Mutating a minibinder against a cyclic nucleotide-binding domain-containing protein

The target was a cyclic nucleotide-binding domain-containing protein from an Alphaproteobacteria bacterium.

Target sequence: MRADDEWNFRDFEDGEVIFNVGDPGDEAYVIRTGSVDIVIEKDGNQDVVETLAQGDFLGEMALVDEEPRSASAIARGTVSCAVFSKEEIDRSLENSDLLTYALVKLLTKRLRKATAS

Starting binder: DEEEEEEKEEREIFIPFAFIFMAINLAVRLARVIKAGGSDEDIRKLLKVIAEYLEKRPIDDFEREKGGTDPDFVKKYIEELKEFLSQ

Predicted complex (target, then binder):
């Protein structure tokens, strides 16, 4: 059903920054190939708090809770992603039931807490 | 509007499945982070309820009909969540 030319794809090179902490966050990604390190900065040091792989969502929390990016996302090796806009996420919300929406909001809150501490 | 027309077919079909996959992926990511950082009984109970909820959703019909995300990833993520909960 879905043709490749109907997807919005974006490629990243090893070490390329996909987004930085504090960015307003108007796009989300699904990793098609490669790995992405989620990096925070503590007292001038960089810590990798999570490494995401094929199939994982990246950057979606900023669109869900409308808070800035809580971490930087850096490509580890060559990475290809499908890109989703805030409009696409908002439409998914309109088509989702209230329980699924509530779960996404709750999980986002918990994950931000777990990776901030 | 014109942007809505450009996006209607693909985005409408994919968006509902993206939101449910977002929930599944967030649950698995939370489980991975908790496993690395120690135990949290309240979050484990939450993840158990979420896993039971996600298994009851009839998402297979929507996925096949709408051409959404690969169902193999859904199954892998649910199995990973169950494995975490069994520890």
């Amino acid at each position: 059903m879905r043709a490749d030319d109907e997807w919005n794809f974006r490629d990243f090179e090893d070490g390329e920054v996909i987004f930085n902490v504090g960015d307003p966050g108007d796009e989300a990604y699904v990793i098609r190939t490669g790995s992405v390190d989620i990096v925070i900065e503590k007292d001038g040091n960089q810590d990798v708090v999570e490494t995401l792989a094929q199939g994982d969502f990246l950057g979606e929390m900023a669109l869900v809770d409308e808070e800035p990016r809580s971490a930087s996302a850096i490509a580890r090796g060559t990475v290809s992603c499908a890109v989703f806009s805030k409009e696409e996420i908002d439409r998914s919300l309109e088509n989702s039931d209230l329980l699924t929406y509530a779960l996404v909001k709750l999980l986002t809150k918990r994950l931000r807490k777990a990776t901030a501490s | 509007d014109e942007e809505e027309e450009e996006e209607k077919e693909e985005r409408e079909i994919f968006i509902p499945f993206a939101f449910i996959f977002m929930a599944i992926n967030l649950a698995v990511r939370l489980a991975r982070v908790i496993k690395a950082g120690g135990s949290d009984e309240d979050i484990r109970k939450l993840l158990k309820v979420i896993a039971e909820y996600l298994e009851k959703r009839p998402i297979d019909d929507f996925e096949r009909e709408k051409g959404g995300t690969d169902p193999d990833f859904v199954k892998k993520y649910i199995e990973e969540l169950k494995e975490f909960l069994s520890q």

All structures and outcomes here were computed by predicting complexes and comparing their interfaces, and none was measured.

The first variant was F19D/A27L/Y53D. Basically, it pushed predicted binding far below that of the template (the best design so far, here the starting binder). Binder Phe19 had rested against target Ile89, Leu93, Tyr101 and Val104, Ala27 against target Leu107, and Tyr53 against target Leu99 and Leu103. The variant could not be placed reliably, perhaps because two carboxylates now faced greasy surfaces.

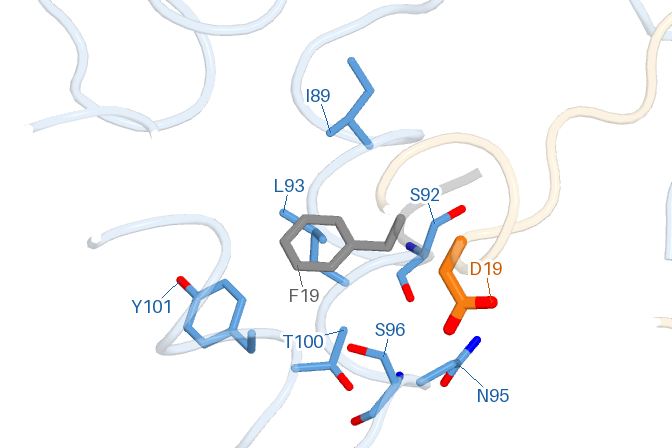
F19D beside target Ile89, Leu93 and Tyr101, with the old side chain gray, the new one orange and target residues blue. Throughout, dashed lines are the polar contacts of just the one model drawn; only those that persist from model to model count as bonds in the text.

Note re F21W/I50V/F73A: it greatly weakened predicted affinity. Binder Phe21 had grazed target Phe57, Ile50 had contacted target Leu103 and Leu107, and Phe73 had leaned on target Gln54. Shrinking the latter two side chains plausibly cost packing, but no dependable complex emerged to show it.

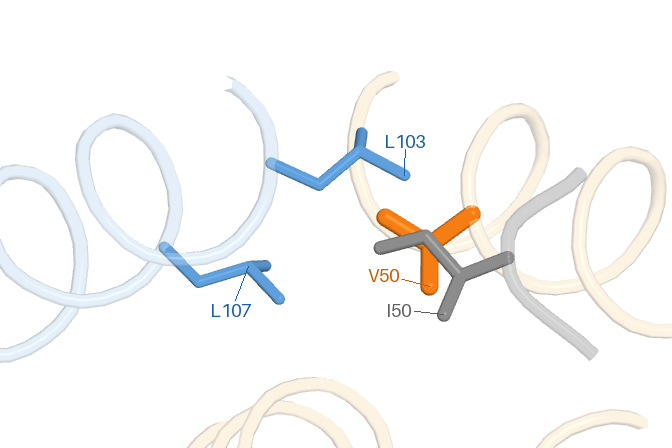
I50V beside target Leu103 and Leu107.

It would seem that E4D/I13L/L30V left predicted affinity lower, and the binding mode uncertain. Of these binder residues, only Leu30 had steadily touched the target, at Arg110 and Leu111. Valine is shorter and less comfortable in a helix, making L30V the likeliest cause.

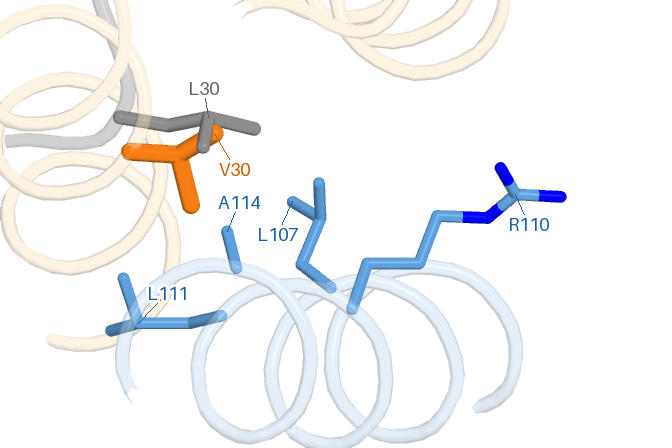
L30V near target Leu107, Arg110 and Leu111.

Relative to the template, E4I/N25D/Y77K made a poorer predicted binder, with no trustworthy placement. Binder Glu4 had lacked steady contacts, but Asn25 and Tyr77 had hydrogen-bonded to target Asp56 and nearby backbone. An aspartate at 25 would probably repel Asp56, and lysine might not reproduce the tyrosine's bonds.

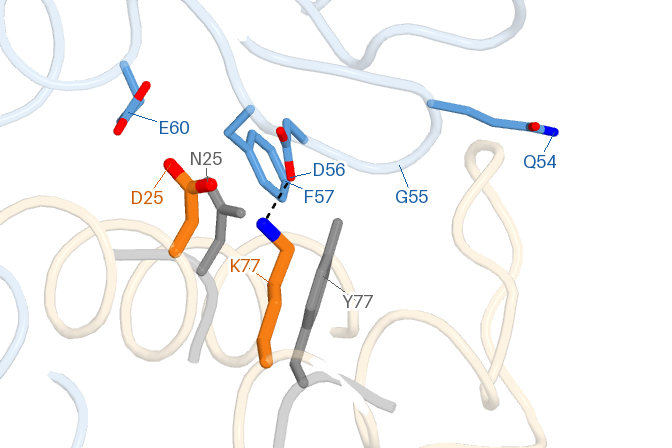
N25D/Y77K along target Gln54, Gly55, Asp56 and Phe57.

Basically, I15E/A18L/F21Y pushed predicted binding upward, and became the template. These three positions on binder helix 1 had made little or no contact. Now Glu15 hydrogen-bonded to target Ser92 and Asn95 and lay against Arg91, while binder Leu18 reached target Phe57, Phe84 and Ser92. Binder Tyr21 sat on target Phe57 and hydrogen-bonded to the Gly55 backbone. Any of the three could have contributed.

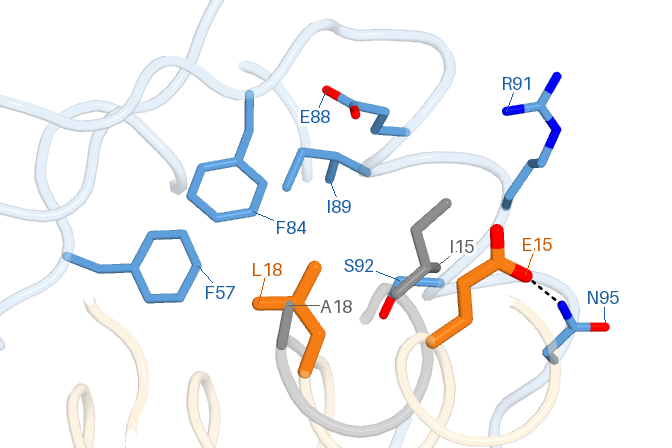
I15E/A18L near target Phe57, Phe84, Arg91, Ser92 and Asn95.

Note re E52S: it sharply weakened modelled affinity, leaving no convincing complex. Binder Glu52, on helix 2, had no steady partner on the target, so the contacts did not explain this.

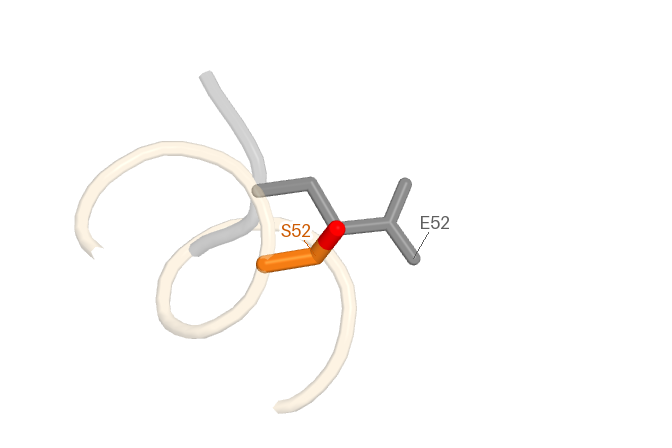
E52S laid onto the template's pose, with no target residue close enough to draw.

It would seem that E7H/F19Y/Y77I left expected affinity much lower, with the pose unresolved. Binder Glu7 had only brushed target Arg2. An isoleucine side chain could not replace binder Tyr77's hydrogen bonds to target Gly55 and Asp56, and tyrosine at binder position 19 may have crowded the surface around target Tyr101.

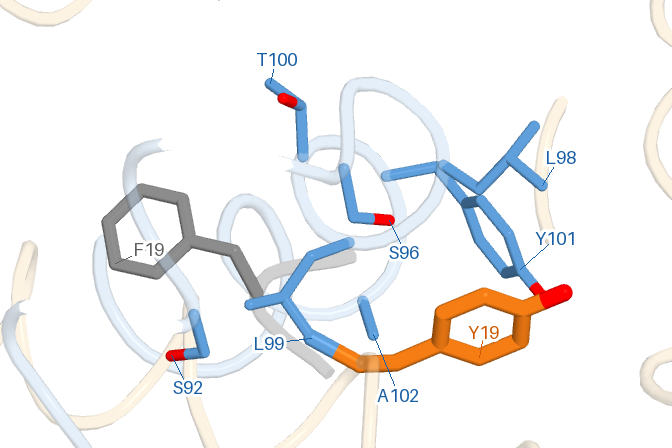
F19Y near target Ser92, Ser96, Thr100 and Tyr101.

Relative to the template, F19A made a better predicted binder, and was carried forward. Binder Ala19 gave up the ring's packing, including that with target Leu93, Tyr101 and Val104, and retained only a backbone hydrogen bond to target Ser92. Possibly the small, helix-friendly residue let helix 1 sit more comfortably. Extensive contacts had not made phenylalanine the best fit.

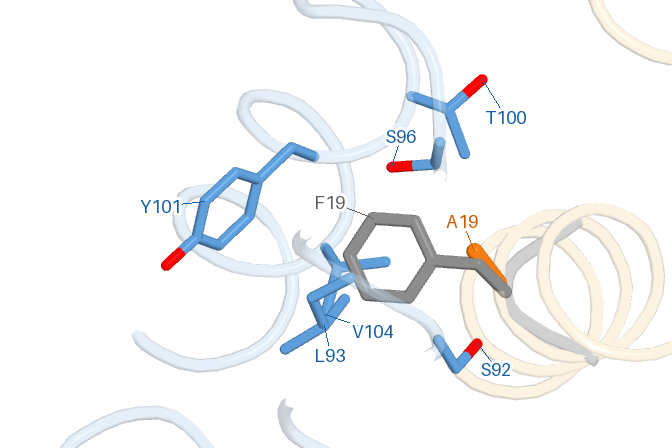
F19A beside target Ser92, Leu93, Tyr101 and Val104.

Basically, L30Y/L46F/V49F moved computed binding upward, and all three mutations stayed. Binder Tyr30 kept target Arg110 and traded Leu111 for Ala114. Binder Phe46 added target Leu107 and Arg110 to the existing Leu106 contact, and binder Phe49 reached target Leu99, where valine had made no steady contact. Together, the larger rings apparently covered this mostly hydrophobic target helix better.

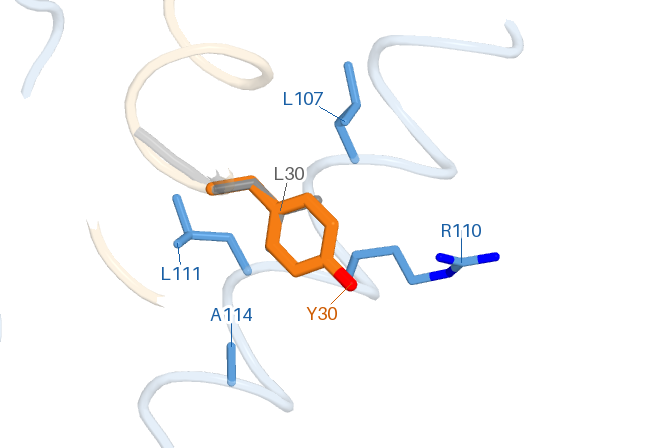
L30Y beside target Arg110, Leu111 and Ala114.

Note re R11M/F49Y/F73H: it weakened predicted affinity severely. Binder Met11 removed a positive charge near target Arg91, Tyr49 still met target Leu99, and His73 hydrogen-bonded to the backbone of target Gln54. Those changes looked harmless, but binder Asn25 lost its packing on target Asp56 and its bond to the Phe57 backbone, suggesting a shifted interface.

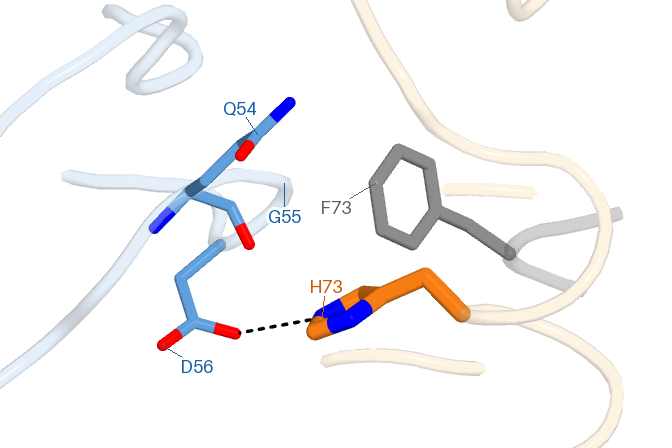
F73H beside target Gln54, Gly55 and Asp56.

It would seem that M22L/D70N/F73R left modelled affinity higher, so it became the template. Binder Leu22 kept target Phe57, Glu60 and Ile89 but lost Leu93. Binder Arg73 lay against target Gln54 and Gly55 as phenylalanine had, and loop position 70 remained without a steady contact. Binder Arg11 no longer sat near target Arg91, which may have eased repulsion, but the contacts offered little other explanation.

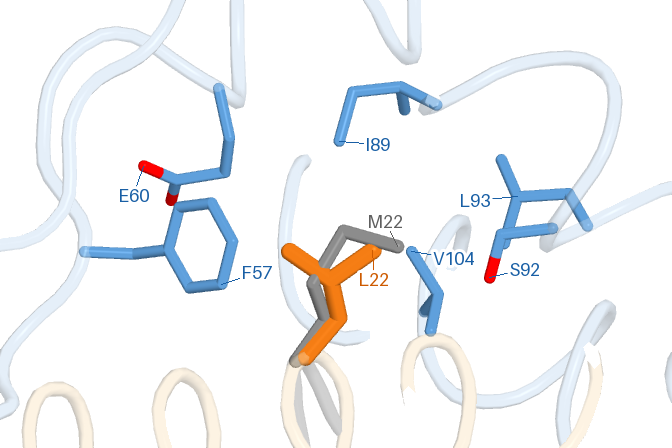
M22L among target Phe57, Glu60, Ile89 and Leu93.

Relative to the template, R57H made a far poorer predicted binder. Arg57, in a binder loop, had lightly touched target Asp97 and Thr100, whereas histidine held neither. Binder Asn25 also lost its hydrogen bond to target Asp56. A long, positive side chain near the acidic Asp97 may have mattered more than the light contact suggested.

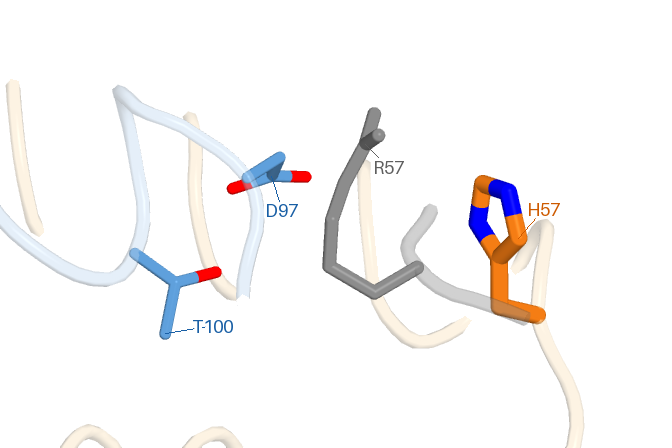
R57H near target Asp97 and Thr100.

Basically, I20V/L22M/Y53H drove expected binding steeply downward, with no reliable pose. Binder Ile20 had scarcely met target Thr100, and L22M restored an earlier residue. Binder Tyr53 had hydrogen-bonded to target Asp97 while covering Leu99 and Leu103, a double role that the smaller, more polar histidine might not fill.

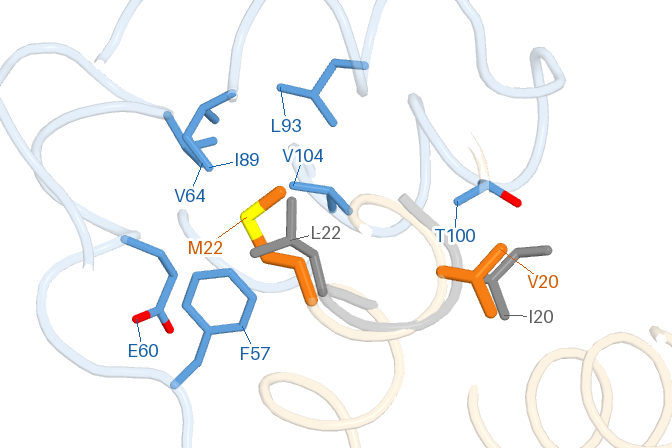
I20V/L22M near target Phe57, Glu60, Ile89 and Thr100.

Note re L22M/Y53H/K82E: it greatly reduced predicted affinity, again without a credible complex. Binder Lys82 had made no steady contact, which pointed toward the two mutations shared with the previous variant. Since earlier templates had tolerated Met22, Y53H was the stronger suspect, though it was not tested alone.

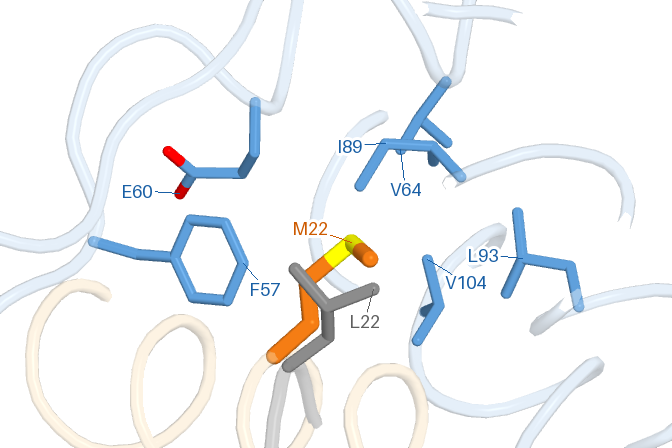
L22M among target Phe57, Glu60, Ile89 and Leu93.

It would seem that I50T/K66L/G67T left computed affinity far lower. The smaller, polar binder Thr50 kept target Leu103 but lost Leu107. In the binder loop, position 66 moved from target Trp7 to Val30, Arg32 and Phe84, while Thr67 made only glancing contacts. Binder Asn25 also let go of target Asp56, so the new loop contacts may have come at the expense of established ones.

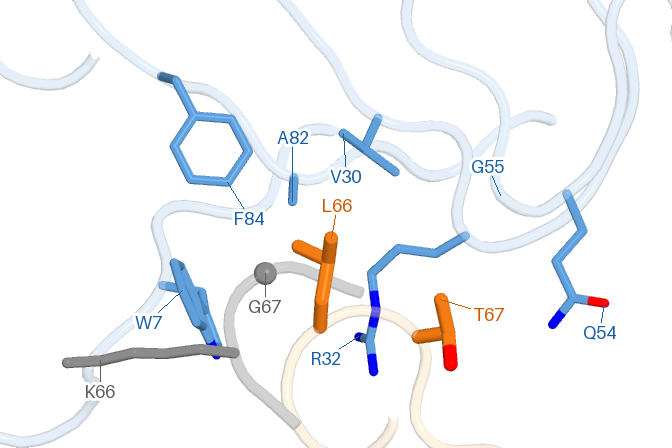
K66L/G67T near target Trp7, Val30, Arg32 and Phe84.

Relative to the template, P16L/A27S/R57I made a poorer predicted binder. Binder Leu16 skimmed target Asn95 and Ser96 as proline had, Ser27 still touched target Leu107, and Ile57 had no steady contact. Placing a hydroxyl against leucine, or removing the positive charge near target Asp97, could have accounted for the drop.

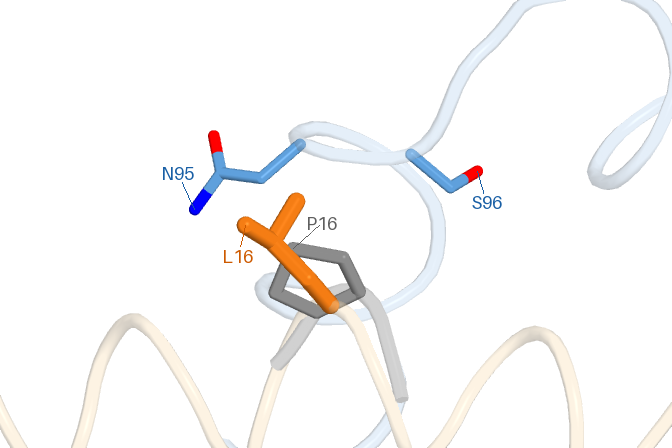
P16L near target Asn95 and Ser96.

Basically, T69H pushed modelled binding far downward. Binder Thr69 had just reached target Val30, Phe57 and Phe84, while histidine made no lasting contact. Binder Asn25 and Arg29 lost hydrogen bonds to target Asp56 and the Phe57 backbone, respectively. Perhaps the bulkier ring did not fit this loop position and nudged the binder aside.

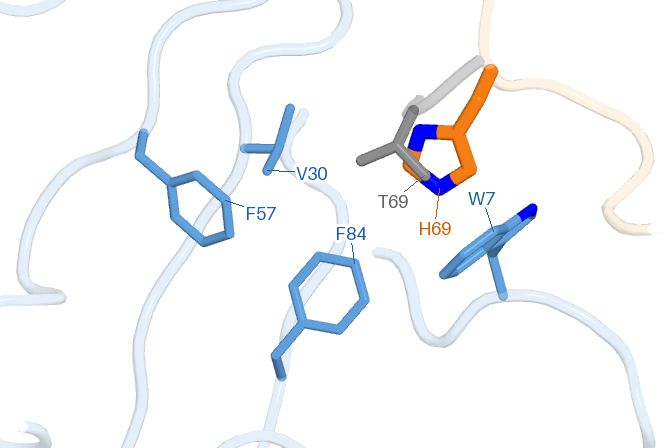
T69H near target Trp7, Val30, Phe57 and Phe84.

The best design overall carried I15E/A18L/F19A/F21Y/M22L/L30Y/L46F/V49F/D70N/F73R. It was predicted to bind far better than the starting binder, with a confidently modelled interface.

Final binder: DEEEEEEKEEREIFEPFLAIYLAINLAVRYARVIKAGGSDEDIRKFLKFIAEYLEKRPIDDFEREKGGTNPDRVKKYIEELKEFLSQ

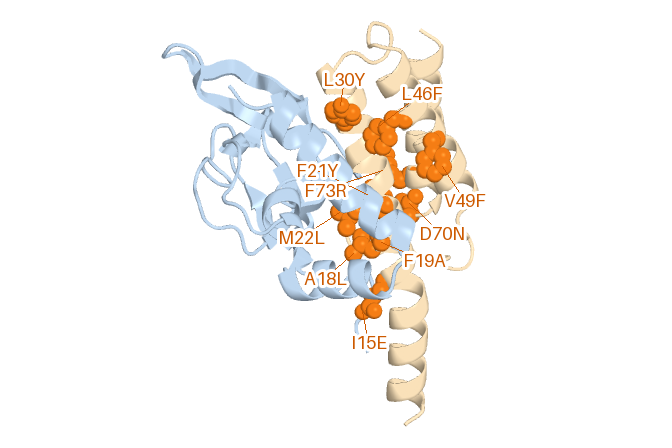
The final complex, with the target pale blue, the binder pale orange and side chains differing from the start as orange spheres.

The predictions favored a binder that covered two hydrophobic areas. Binder Leu18, Tyr21 and Leu22 gathered around target Phe57, while binder Leu26, Ala27, Tyr30, Val33, Phe46, Phe49, Ile50 and Tyr53 lined the target helix from Leu99 to Thr115. Aromatics at binder positions 30, 46 and 49 were favored as a group, and alanine over phenylalanine at 19 was the only gain isolated to one mutation.

The favored designs also matched the target's polar groups. Binder Asn25, Arg32 and Tyr77 engaged target Asp56, binder Arg29 formed salt bridges with target Glu50 and Glu60, binder Glu15 paired with target Arg91, and binder Tyr53 hydrogen-bonded to target Asp97.

The predictions argued most directly against E52S, R57H and T69H, so binder residues with few contacts were not automatically free to change. On the weaker evidence of combined mutations, they also favored avoiding aspartate at 19, 25 or 53, smaller side chains at 30 or 50, and any replacement of Tyr53 or Tyr77.